# Designing a nanobody against a bacterial BolA family transcriptional regulator

The target, a BolA family transcriptional regulator: MTMQQVEVEAWVESALAGSSCTAEDLTGTSDHWRLRVSWNGFVGMSLLQQHRRVMDIMRPRMEGGGDGAVHAVEIHTKTEE

The starting nanobody, numbered sequentially along its chain: DVQLQASGGGSVQAGGSLRLSCVASQNLSSFAMMGWYRQVPGSQRERVALIAKGRTLYAGSVEGRFTISRDNAKNSIYLQMNNLKPEDSAVYYCRALDGREYWGQGTQVTVSS

Here is the predicted structure of the unmutated complex.
Amino acid sequence: MTMQQVEVEAWVESALAGSSCTAEDLTGTSDHWRLRVSWNGFVGMSLLQQHRRVMDIMRPRMEGGGDGAVHAVEIHTKTEE
Amino acid sequence: DVQLQASGGGSVQAGGSLRLSCVASQNLSSFAMMGWYRQVPGSQRERVALIAKGRTLYAGSVEGRFTISRDNAKNSIYLQMNNLKPEDSAVYYCRALDGREYWGQGTQVTVSS
Repeated sequence: MTMQQVEVEAWVESALAGSSCTAEDLTGTSDHWRLRVSWNGFVGMSLLQQHRRVMDIMRPRMEGGGDGAVHAVEIHTKTEE
Repeated sequence: DVQLQASGGGSVQAGGSLRLSCVASQNLSSFAMMGWYRQVPGSQRERVALIAKGRTLYAGSVEGRFTISRDNAKNSIYLQMNNLKPEDSAVYYCRALDGREYWGQGTQVTVSS
């Protein structure tokens, strides 16, 4: 079962209290997502640490280690503005 | 720990109505997503309705007939099911997310023609 846009956004936001996530369906198939995550909790993290944190949140829904709802993600992070 | 208790199922004739309830053990404002899913034996659970980020979403097969709502004072979400059809017969589960995933136990809905 794939995820809808609002489900992907809620999944990330529930794991990062106070964050904002916008998800874009890159292929129209609801399994390739661009994630734009804004979170003040990224302060002090390197870009690699930020991306790894978001990837770890998605892993339970990914192929290979999770339920396969998501095939691929493209991650963009920023601190809260 | 978070607990979800679903209730309100039963048997009705086609065209009838039922209202399902799901009571949470914590404030509903703590959840990023809440919703209803259903499962027919031998099939995967399917999404019926959800609330997330102030938006609602429905499966196409139930749109216009089912309404998800919430009552924060009672820590409850509801599924109002109108104009029920035999194909709506299933076990209905409520679900919530707060960084973890929680499922209620199911409540059986049976619609006879």

All structures and binding effects here are computed, not measured, and may be mistaken.

## CDR2 and CDR3 along the target helix

Q: Could asparagine in place of Arg55, with phenylalanine in place of Leu97, cost the binder some of its grip?

A: Yes, the predicted grip loosens. In the starting design, Arg55 in CDR2 rests against the target's Val6, and Leu97 in CDR3 against its Trp11. Asparagine shortens one side chain and phenylalanine enlarges the other, but the mutant has no reliable pose to show which matters. The start remains the working design.

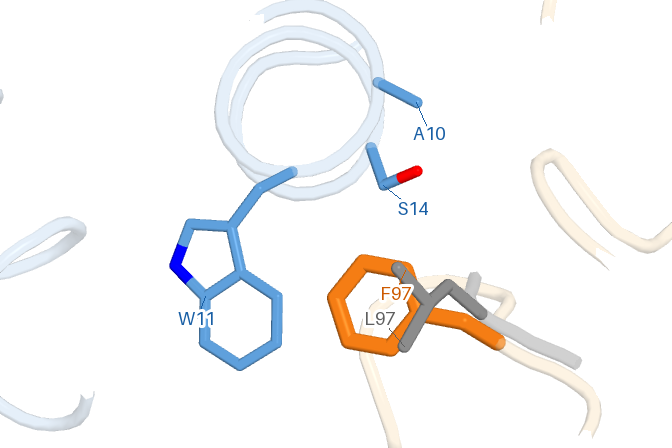
Phenylalanine in place of Leu97 near the target's Ala10, Trp11 and Ser14, with the old side chain gray, the new one orange and target residues blue. These views use one predicted model apiece and draw its polar contacts as dashes; the description keeps to bonds found in a majority of the models.

Q: Say we engineered serine in place of Ala52 and isoleucine in place of Leu57. Gain, loss, or no real change?

A: A predicted loss. Both original CDR2 residues pack against the target's Val6. A polar hydroxyl and a branch nearer the backbone might each disturb that hydrophobic contact, though the mutant cannot be placed with confidence.

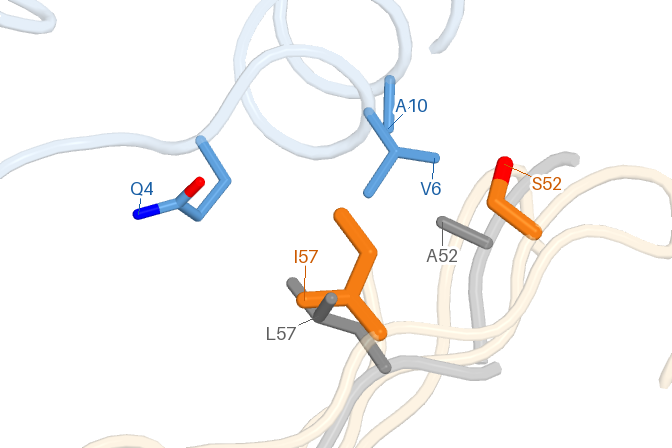
Isoleucine in place of Leu57 and serine in place of Ala52, with the target's Gln4, Val6 and Ala10.

Q: With valine in place of Ala52 and isoleucine in place of Gly99, does the binder hold the target more tightly?

A: No, less tightly, by prediction, and its pose is uncertain. Ala52 meets the target's Val6, while the backbone of Gly99 hydrogen-bonds to the target's Ser14. Valine may crowd the first contact, or isoleucine may restrict the CDR3 backbone that makes the second.

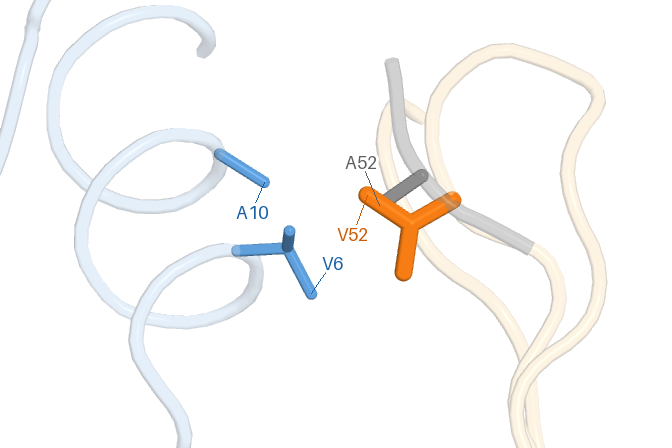
Valine in place of Ala52, with the target's Val6 and Ala10.

Q: Would tryptophan in place of Leu57, with isoleucine in place of Leu97, leave the nanobody binding any differently?

A: Yes, it is expected to bind more weakly. The leucines cover the target's Val6 and Trp11, respectively. Both replacements are also hydrophobic, so shape may matter here, but no dependable pose emerges to confirm it.

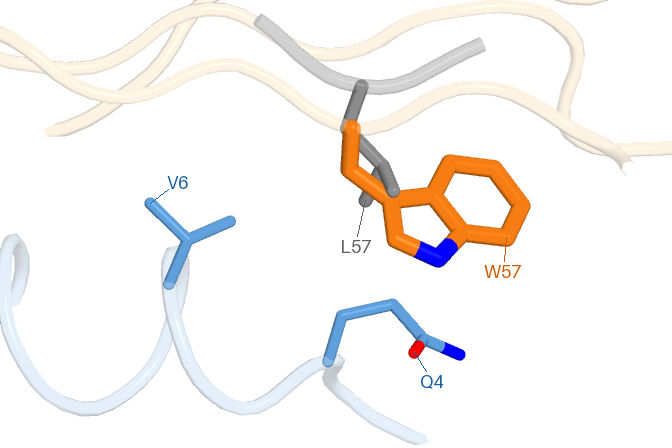
Tryptophan in place of Leu57, with the target's Gln4 and Val6.

## The flank of CDR3 and the patch around the target's Val6

Q: Can a mutant with isoleucine in place of Arg100 and aspartate in place of Glu101 out-bind the working design?

A: Yes, it is predicted to, and it becomes the working design. Neither original CDR3 residue holds a steady contact, nor does Ile100, but the shorter Asp101 settles against the target's Trp11. The binder's Leu97 also gains the target's Ser14, while its Ala32 leaves the target's Ala10. The loop may sit better overall, though neither mutation can be credited alone.

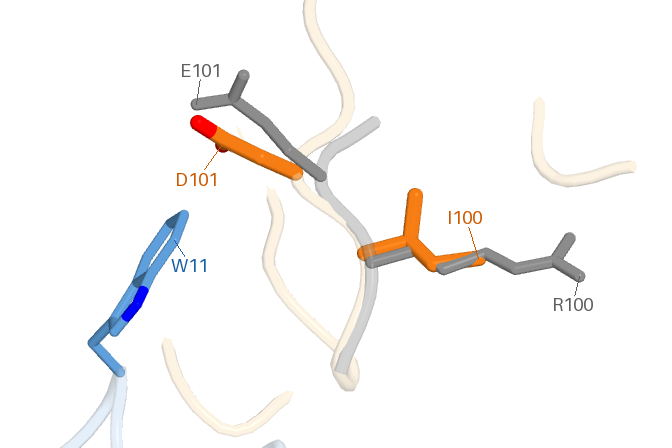
Aspartate in place of Glu101 and isoleucine in place of Arg100, with the target's Trp11.

Q: Would glycine in place of Leu57, with histidine in place of Arg95, help or hurt the interaction?

A: Hurt, and badly, in the prediction. Glycine removes the side chain lying on the target's Val6. Histidine, shorter than arginine and mostly uncharged, is a poor substitute in CDR3's salt bridge to the target's Glu7. Either could contribute, and the mutant finds no convincing pose.

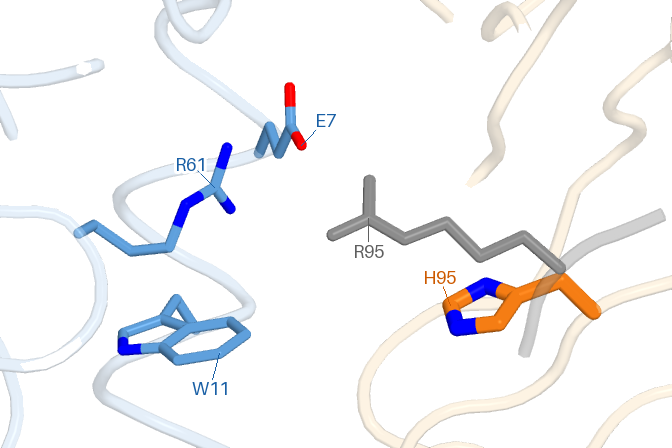
Histidine in place of Arg95, with the target's Glu7, Trp11 and Arg61.

Q: Could tryptophan in place of Ala52 cost the binder some of its grip?

A: Yes, the computed grip loosens greatly, with no trustworthy pose. Alanine brings only a methyl group to the target's Val6, and a double ring probably cannot fit there. The earlier losses involving serine and valine are consistent with a tight, nonpolar site, although those mutants carried other mutations too.

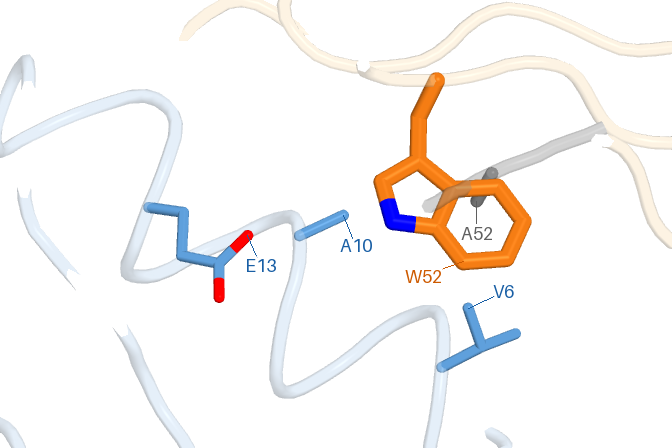
Tryptophan in place of Ala52, with the target's Val6, Ala10 and Glu13.

Q: Say we engineered serine in place of Leu57 and lysine in place of Gly99. Gain, loss, or no real change?

A: A loss is predicted. Where leucine packed on the target's Val6, serine only grazes it and Gln4. Lys99 brushes the target's Ser14, much as glycine did in the working design. The binder's Lys53 stops packing on Val6 and Glu9, and its Met33 shifts from Glu7 to Ala10. New contacts, from the binder's Arg55 to Glu9 by salt bridge and from its Ala32 to Ala10, apparently do not compensate.

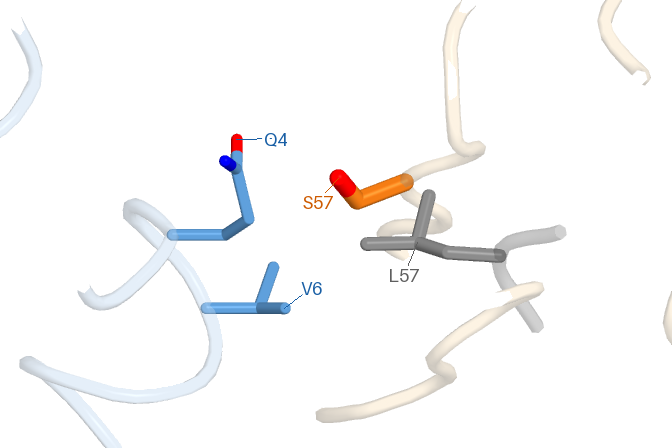
Serine in place of Leu57, with the target's Gln4 and Val6.

## CDR1 and the target's glutamates

Q: With leucine in place of both Met33 and Met34, does the binder hold the target more tightly?

A: Yes, more tightly, as modelled, and both mutations enter the working design. In CDR1, Met33 packed on the target's Glu7, and Leu33 covers Ala10 as well, although the binder's Leu50 loses touch with Glu7. Position 34 has no steady target contact before or after. Leucine may fit the helix surface better at 33, but an indirect effect from 34 cannot be excluded.

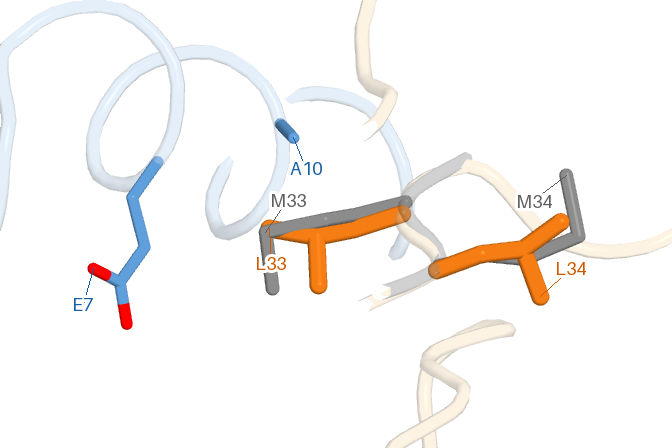
Leucine in place of Met33 and Met34, with the target's Glu7 and Ala10.

Q: Would phenylalanine in place of Leu33, with alanine in place of Arg95, leave the nanobody binding any differently?

A: Yes, far more weakly, according to the prediction. Both original residues engage the target's Glu7, Leu33 by packing and Arg95 by charge. Alanine cannot form the salt bridge, and phenylalanine may be too bulky for the helix surface. The pose is too uncertain to separate these effects.

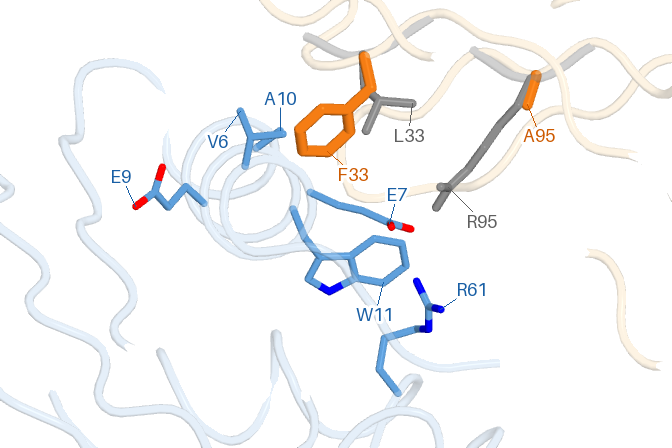
Phenylalanine in place of Leu33 and alanine in place of Arg95, laid onto the earlier design's pose near the target's Glu7, Ala10, Trp11 and Arg61.

Q: Can a mutant with only histidine in place of Arg95 out-bind the working design?

A: No, it is predicted to fall short. Arg95 pairs with the target's Glu7, while His95 makes no steady contact. The binder's Tyr37 and Leu50 pick up contacts with Glu7, but its Asp101 leaves Trp11 and its Gln44 loses a hydrogen bond to the backbone of Met1. Arginine lies near the target's positive Arg61, yet its salt bridge seems worth that repulsion, in keeping with both double mutants that removed it.

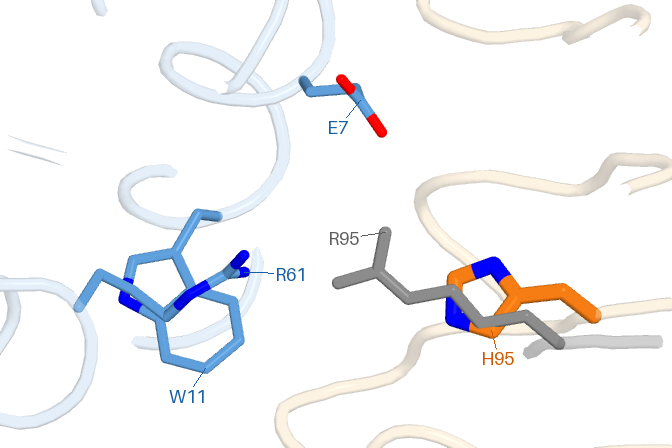
Histidine in place of Arg95, with the target's Glu7, Trp11 and Arg61.

Q: Would isoleucine in place of Leu33 help or hurt the interaction?

A: Hurt, by a large predicted margin. Isoleucine still packs on the target's Glu7 and Ala10, so its own contacts do not explain the drop. Elsewhere, the binder's Arg47 gains the target's Met1, but its Lys53 loses packing on Glu13 and a hydrogen bond to the backbone of Cys21. Branching close to the backbone may shift how the binder sits, at CDR2's expense.

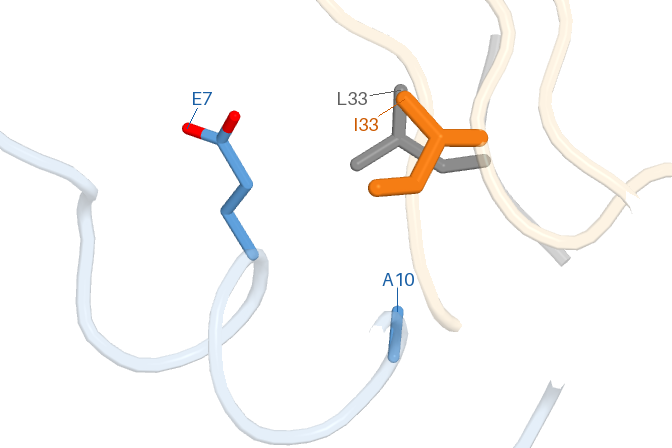
Isoleucine in place of Leu33, with the target's Glu7 and Ala10.

Q: Could asparagine in place of Lys53 cost the binder some of its grip?

A: Yes, the predicted grip loosens sharply. This CDR2 lysine lies along the target's Val6, Glu9 and Glu13, forms salt bridges with both glutamates, and hydrogen-bonds to the backbone of Cys21 in a strand. Short, neutral asparagine keeps only the Val6 contact, and a new hydrogen bond from the binder's Tyr37 to Glu7 does not make up the difference. The site appears to need both reach and positive charge.

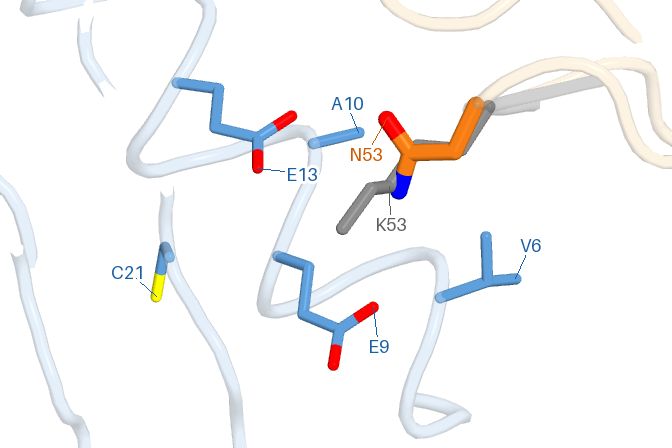
Asparagine in place of Lys53, with the target's Val6, Glu9, Glu13 and Cys21.

## The helix face from the target's Ala10 to Ser14

Q: Say we engineered proline in place of Leu33 and valine in place of Leu97. Gain, loss, or no real change?

A: A large predicted loss, with no credible pose. Leu33 covers the target's Glu7 and Ala10, and Leu97 its Trp11 and Ser14. Both replacements have less reach, and proline also constrains the backbone, so either could unsettle packing along the helix.

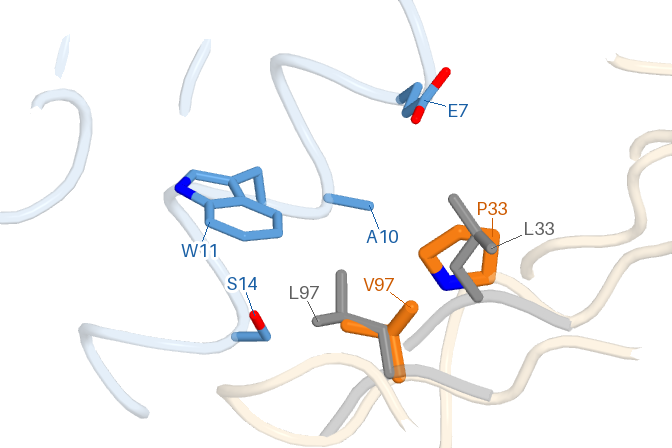
Valine in place of Leu97 and proline in place of Leu33, laid onto the earlier design's pose beside the target's Glu7, Ala10, Trp11 and Ser14.

Q: With methionine in place of Leu97, does the binder hold the target more tightly?

A: No, less tightly, in the model. Methionine keeps the target's Trp11 but trades Ser14 for Ala10. Meanwhile the binder's Leu33 loses Ala10, its Asp101 loses Trp11, and its Gln44 loses the hydrogen bond to Met1. Leucine's particular shape seems to suit this spot, since mutants containing phenylalanine, isoleucine or valine here also fare worse.

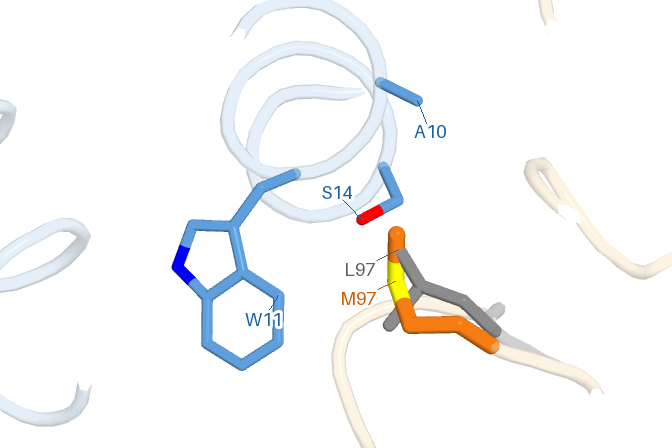
Methionine in place of Leu97, with the target's Ala10, Trp11 and Ser14.

Q: Would leucine in place of Asp98 leave the nanobody binding any differently?

A: Yes, it is predicted to bind more strongly, and the mutation is kept. Both side chains only skim the target's Ser14, so direct contact does not explain the gain. The binder's Leu97 adds the target's Ala10 and its Leu57 adds Gln4, while its Asp101 leaves Trp11. Removing a negative charge near an acidic helix may help, as may a reseating of CDR3.

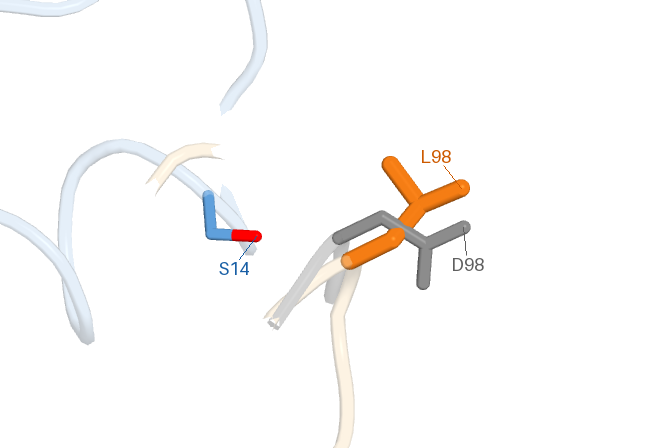
Leucine in place of Asp98, with the target's Ser14.

## The interface as a whole

The best design carries Leu33, Leu34, Leu98, Ile100 and Asp101. Its predicted binding is far better than the start's, though its interface is modelled with only moderate confidence.

Its sequence: DVQLQASGGGSVQAGGSLRLSCVASQNLSSFALLGWYRQVPGSQRERVALIAKGRTLYAGSVEGRFTISRDNAKNSIYLQMNNLKPEDSAVYYCRALLGIDYWGQGTQVTVSS

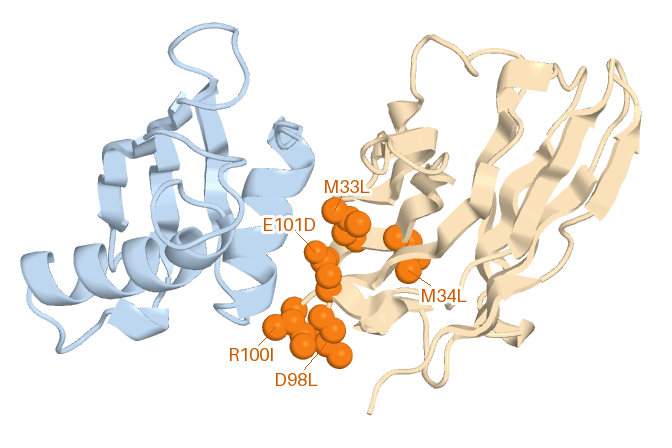
The final complex, with the target pale blue, the binder pale orange and side chains that differ from the start as orange spheres.

The predictions favor long, positive side chains facing the target's glutamates: Lys53 for Glu9, Glu13 and the Cys21 backbone, and Arg95 for Glu7. Framework Arg47 also pairs with Glu7 and, with Tyr37, holds the target's N-terminus, though neither was varied.

Between these charges, they favor closely fitted nonpolar residues: Leu33 on the target's Glu7 and Ala10, Leu97 across Ala10, Trp11 and Ser14, and small Ala52 against Val6. Leu57, now on the target's Gln4, and Gly99, bonded through its backbone to Ser14, also seem worth keeping, although both were only changed alongside other residues. At the edge, leucine is preferred to aspartate at 98.

They disfavor shortening or neutralizing Lys53 or Arg95, adding bulk at 52, and treating hydrophobic residues as interchangeable at 33 and 97, where even close relatives of leucine weaken predicted binding.